# Changing a minibinder against a muconolactone isomerase domain

Our target was a muconolactone isomerase domain-containing protein from the Bacteroidota/Chlorobiota group.

Target sequence: MASPQLYMAELDLPVPFTQEFISLIPAQRLAIGKLMTAGAVLSISVAADRSKAWTIISAKSEEQAREIISKFPISNMIRYTLRPLFVHETVDMGLPKMSMN

Starting binder: SHLAVVIDIVAAIARDPSDENAVENLKALVGFLKETEDAGDDDEEELRELRRAIREAIRATRDPAQIRALRRLLRLVRRRLRRR

Backbone model:
């Protein structure tokens, strides 16, 4: 299928943390969970030092991917880049489970 | 819950005390707990879990500034527990 397309979003998180950012994390986790259930977000990863997050977004255009990010609770506190993905593969669920969800 | 987020961050600092932002991240957590002190919706089990995470983080670090910030967090958690 030519659409949707996958995008890697690299988010720059506030470092050091701010109180405002911390207060939004539960809402952000909930929003990401809903997007994952809807299939619009395929994965989320956060660096060990919490400075960056990476999320794979399924969207029909870069414009739509930016719209999805603009609705994140933390959107006004982050900077980000988008890179369209040619291929995305992940480990499927075997008896140790390694995938996001 | 907000306390679960704080627990996760404290645990991450305990696993990597060499993070150059650890002290400022801990100060942000102190401010967050002060700002939410009057909410009155704290889960006692999460407060106990946070207390454990803070104690583990204190044992994991040799940095006096991190220890000071962690002790400030511990005092705030103990105060909330006393109000139960």
């Amino acid at each position: 299928m030519a659409s949707p397309q996958l995008y890697m979003a690299e988010l720059d998180l506030p470092v050091p943390f701010t109180q405002e950012f911390i207060s939004l994390i539960p809402a952000q986790r909930l929003a990401i969970g809903k997007l994952m259930t809807a299939g619009a977000v395929l994965s989320i990863s956060v660096a060990a030092d919490r400075s960056k997050a990476w999320t794979i977004i399924s969207a029909k255009s870069e414009e739509q991917a930016r719209e999805i990010i603009s609705k994140f609770p933390i959107s006004n506190m982050i900077r980000y880049t988008l890179r369209p993905l040619f291929v995305h593969e992940t480990v499927d669920m075997g008896l140790p489970k390694m995938s996001m969800n | 819950s907000h306390l679960a987020v704080v627990i996760d961050i404290v645990a991450a600092i305990a696993r990597d005390p060499s993070d150059e932002n650890a002290v400022e991240n801990l100060k942000a957590l102190v401010g967050f707990l002060k700002e939410t002190e009057d909410a009155g919706d704290d889960d006692e089990e999460e407060l106990r879990e946070l207390r454990r995470a803070i104690r583990e983080a204190i044992r994991a670090t040799r940095d006096p500034a991190q220890i000071r910030a962690l002790r400030r967090l511990l005092r705030l958690v103990r105060r909330r527990l006393r109000r139960r």

Every structure and binding outcome here was computed rather than measured.

## 1. F32Y and A53L

After the binder changes F32Y and A53L, predicted binding improved greatly. Y32, on helix 2, added a hydroxyl while keeping an aromatic ring against target I22 and S23. Position 53, on helix 3, made no lasting target contact either way. Elsewhere, binder I9 reached target I22, and the G31 backbone hydrogen-bonded to target Q19. Neither change could be credited alone, and both were carried forward.

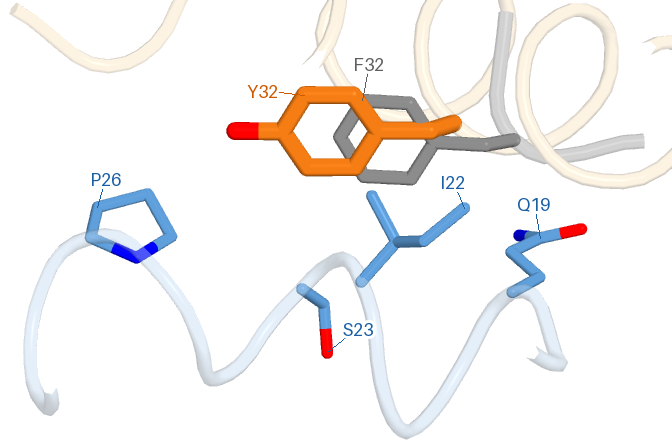
F32Y beside target Q19, I22, S23 and P26, with the old side chain gray, the new orange and target residues blue. The close-ups each come from a single predicted structure, whose polar contacts are dashed; the description keeps to bonds found in a majority of the models.

## 2. H2W and A12I

H2W with A12I sharply weakened predicted affinity. Loop residue 2 lost target P26. On helix 1, A12 had grazed target R50, whereas I12 lay against target F17 and I22 in a different pose. Perhaps the original arrangement could not accommodate the added bulk.

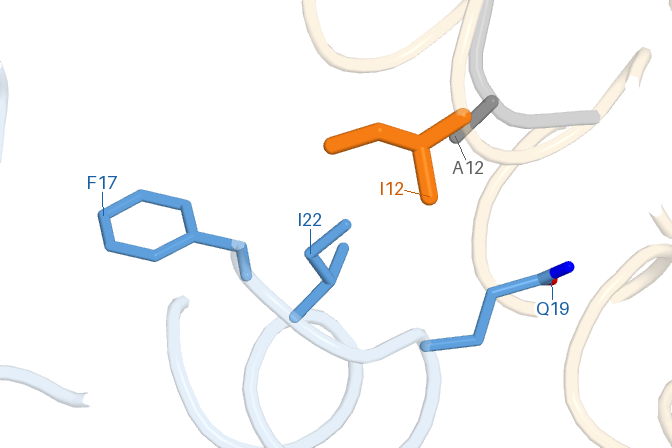
A12I with target F17, Q19 and I22, the old binder superimposed on the new pose.

## 3. D8W and G31S

With D8W and G31S, modelled binding was worse than for the best design so far. On helix 1, tryptophan still touched target R29 but could not replace aspartate's salt bridge. On helix 2, S31 met target Q19 without glycine's backbone hydrogen bond. Simple contact probably substituted poorly for these polar interactions.

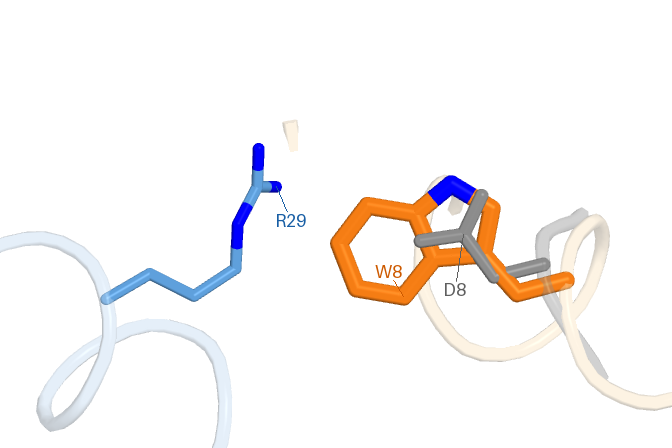
D8W beside target R29.

## 4. G31P and E35Q

Predicted binding remained comparable after G31P and E35Q. Both helix 2 positions kept their hydrogen bonds to target Q19, suggesting that a neutral amide could stand in for the acid here. Neither change was carried forward.

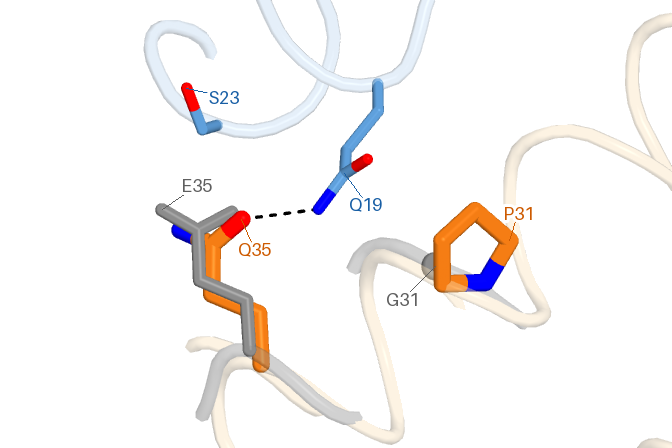
E35Q and G31P with target Q19 and S23.

## 5. D8E and G31H

D8E with G31H greatly weakened computed affinity. D8 had paired with target R29, and G31 had bonded to target Q19. This variant could not be placed reliably, so we had no contacts to tell us whether the longer acid or the bulky histidine was responsible.

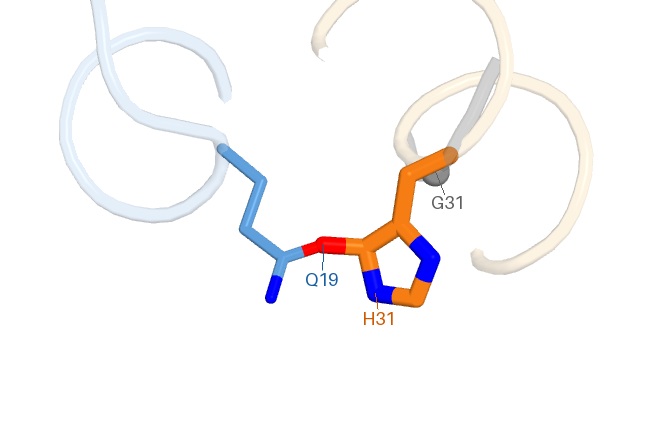
G31H with target Q19.

## 6. V5L and N25M

After V5L and N25M, predicted binding fell below that of the best design so far. On helix 1, leucine kept valine's contact with target I25 and added I22. On helix 2, methionine rested against target P16 and F17, which asparagine had only brushed. But binder I9 lost target I22, so the larger leucine may have displaced a useful neighbour.

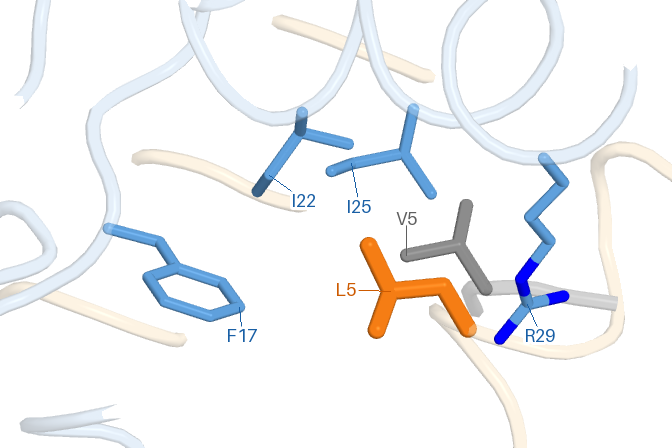
V5L among target F17, I22, I25 and R29.

## 7. A12T and E35D

Modelled binding deteriorated sharply after A12T and E35D. T12 hydrogen-bonded to target R50, which alanine had scarcely reached, and the shorter D35 kept the bond to target Q19. However, binder D19 lost its salt bridge to R50, so the new hydrogen bond may have cost a more valuable interaction.

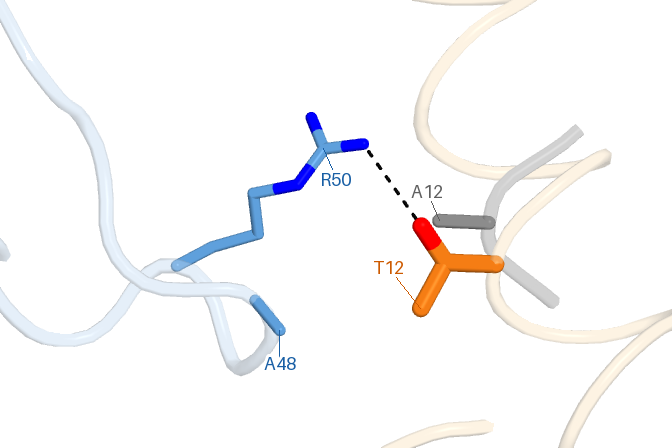
A12T beside target A48 and R50.

## 8. N25F and E35Q

N25F with E35Q weakened predicted affinity. F25 turned a glancing contact with target F17 into a firm one, but Q35 lost the hydrogen bond to target Q19 that it had kept in variant 4. Binder H2 and I9 also lost target P26 and I22, respectively. Possibly the large ring nudged the whole interface.

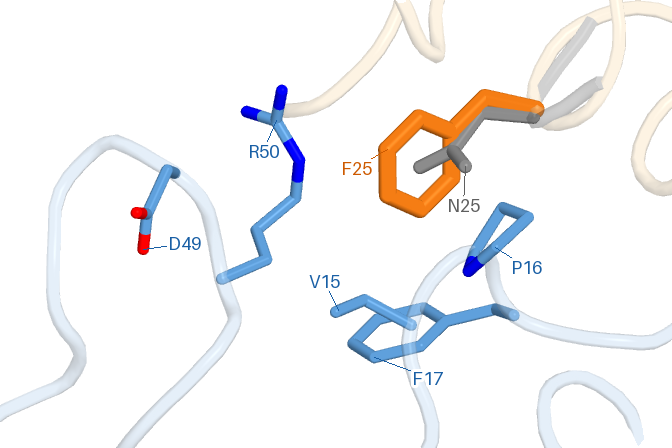
N25F among target V15, P16, F17, D49 and R50.

## 9. A28E and L29E

With A28E and L29E, computed binding was far worse than for the best design so far. On helix 2, A28 had sat against target T18, and L29 against target I22. Neither glutamate held a contact, and the pose changed. Burying charge is costly, which probably disfavoured acids on this largely nonpolar patch.

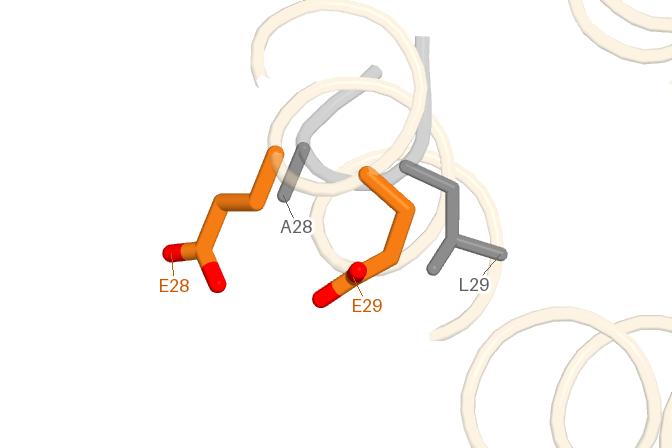
A28E and L29E, the old binder superimposed on the new pose, with no target residue near enough to draw.

## 10. E24P and N25E

Predicted binding improved greatly after E24P and N25E. P24 kept the contact with target P16, and its ring may have stiffened the start of helix 2. Where N25 had only skimmed target P16, F17 and R50, E25 lay against them, hydrogen-bonded to the F17 backbone and formed a salt bridge with R50. Glutamate's reach and charge seemed to suit this loop, although its effect was not separated from proline's. Both changes joined F32Y and A53L in the best design so far.

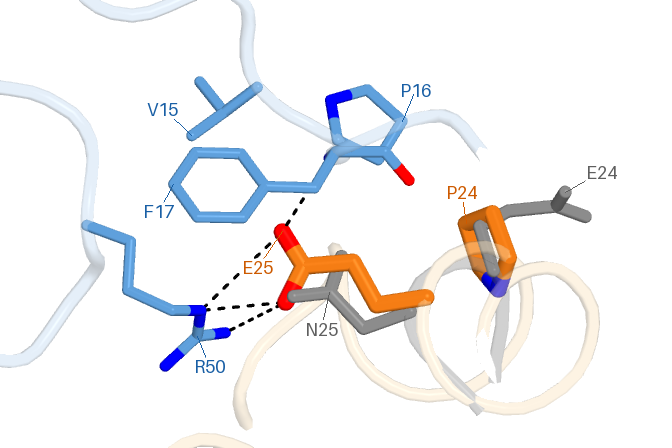
N25E and E24P with target V15, P16, F17 and R50.

## 11. E20R and E25D

E20R with E25D weakened expected affinity. Loop position 20 had no stable target contact before or after. D25 kept the backbone bond to target F17 and the salt bridge to R50 but, being one carbon shorter, no longer nestled against target P16 and R50. Charge alone was apparently insufficient, though R20 may also have contributed.

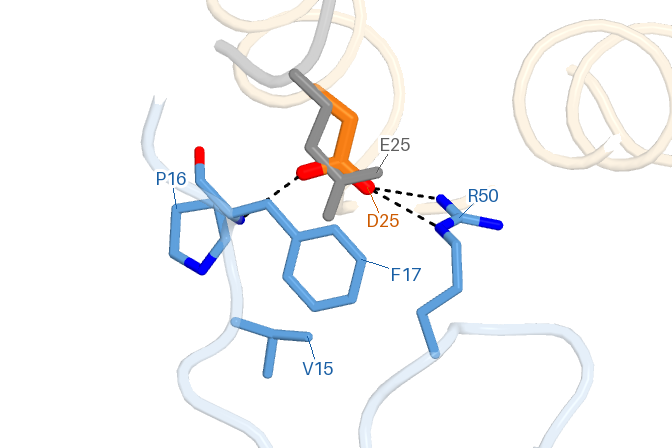
E25D beside target V15, P16, F17 and R50.

## 12. E25I and Y32N

After E25I and Y32N, predicted binding was far below that of the best design so far. Isoleucine could not reproduce glutamate's polar bonds to target F17 and R50, and asparagine removed the ring that had covered target I22 and S23. Either loss might have mattered, but no dependable pose emerged to show us.

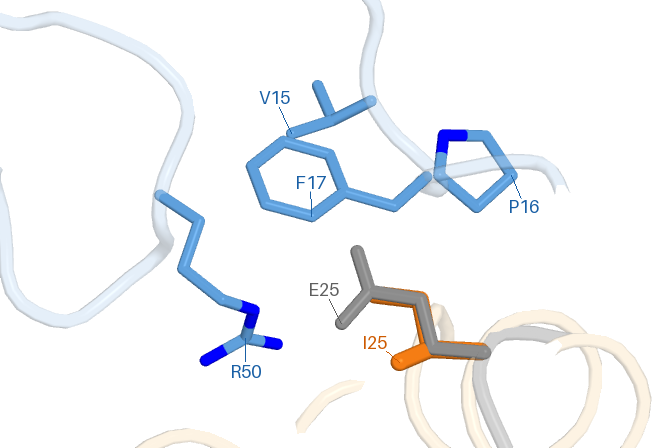
E25I with target V15, P16, F17 and R50, the variant superimposed on the earlier design's pose.

## 13. H2R and E25D

Computed binding deteriorated steeply after H2R and E25D. Arginine only grazed target P26, where histidine had rested. D25 again kept its polar bonds but lost target P16, while binder V5 and I9 both left target I22. The larger drop than in variant 11 hinted that H2 was useful.

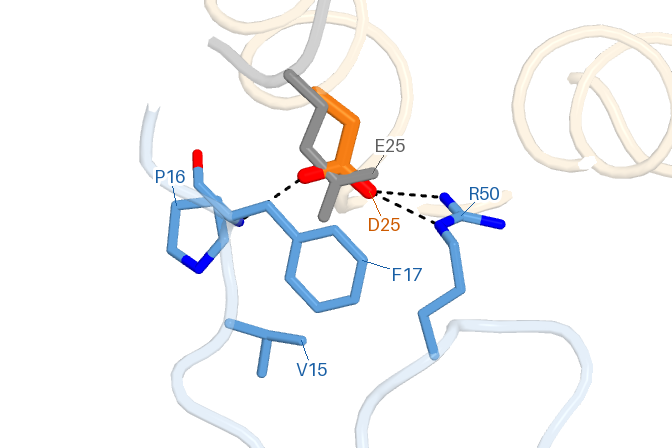
E25D among target V15, P16, F17 and R50.

## 14. V5L and E35N

V5L with E35N lowered predicted affinity. Leucine touched target I22 and I25, as valine by now did, while the shorter N35 lost the hydrogen bond to target Q19. Binder I9 again lost target I22, so leucine seemed to add bulk without benefit.

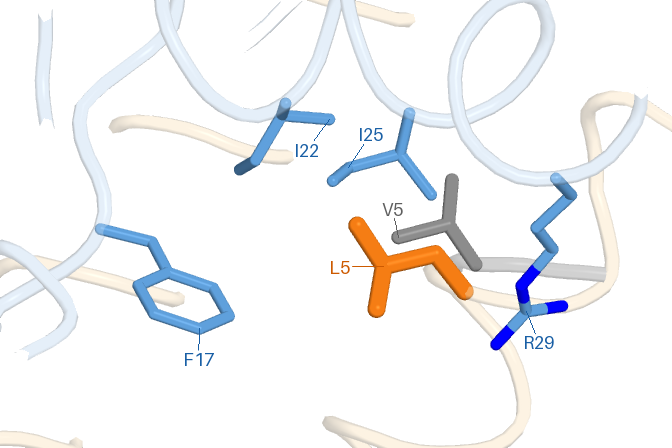
V5L with target F17, I22, I25 and R29.

## 15. V5L and D8H

With V5L and D8H, modelled binding was worse than for the best design so far. L5 added target F17 to I22 and I25. D8 had by now only brushed target R29 and N101, and H8 held no contact. As in every V5L variant, binder I9 lost target I22, consistent with crowding, though that loss also occurred without leucine.

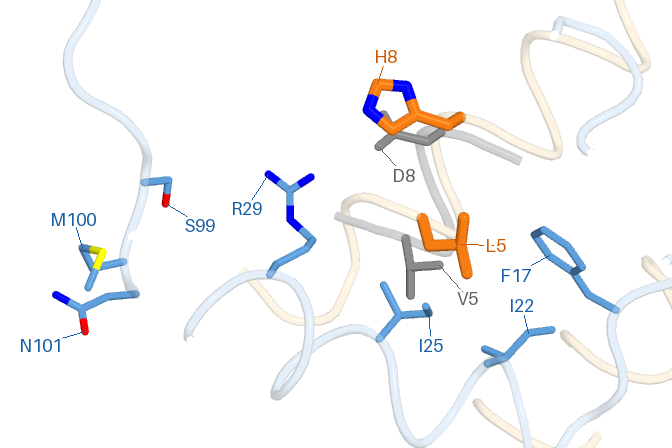
V5L and D8H with target residues including F17, I22, I25, R29 and N101.

## 16. V5A and E25D

Predicted binding deteriorated greatly after V5A and E25D. Alanine kept target I25 but lost I22, as did binder I9. D25 once more held its polar bonds without reaching target P16. Shortening both side chains probably left the interface too loosely filled.

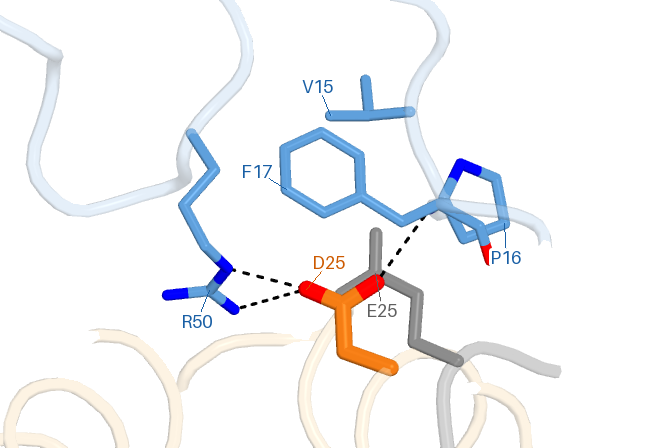
E25D next to target V15, P16, F17 and R50.

## What this target wanted from a binder

The best design overall was variant 10, carrying E24P, N25E, F32Y and A53L. It was predicted to bind far better than the start, with a confidently modelled interface.

Final binder: SHLAVVIDIVAAIARDPSDENAVPELKALVGYLKETEDAGDDDEEELRELRRLIREAIRATRDPAQIRALRRLLRLVRRRLRRR

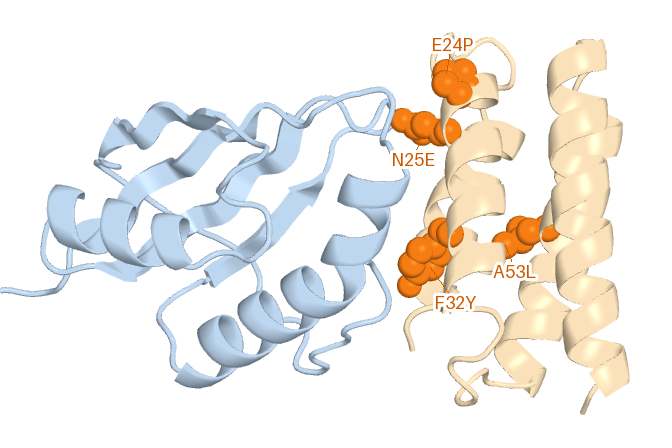
The final complex, with the target pale blue, the binder pale orange and side chains differing from the start as orange spheres.

So what did the predictions favour? At the centre, they favoured moderately sized nonpolar side chains, binder V5, I9 and L29, over the patch formed by target F17, I22 and I25. Around these sat a small A28 against target T18 and Q19, an aromatic Y32 against target I22 and S23, and H2 against target P26.

Along the target's loops, they favoured glutamate at binder position 25, long enough to reach P16 while bonding to the F17 backbone and R50. Binder N21 and P24 also met P16, and binder D19 paired with R50. Target Q19 was hydrogen-bonded by the binder's G31 backbone and E35.

They disfavoured variants with acids at binder positions 28 and 29, a resized side chain at 5, a larger one at 12, a shorter one at 35, aspartate or a nonpolar residue at 25, or replacements for H2, D8 or Y32. Because changes always came in pairs, each of these preferences remained an inference.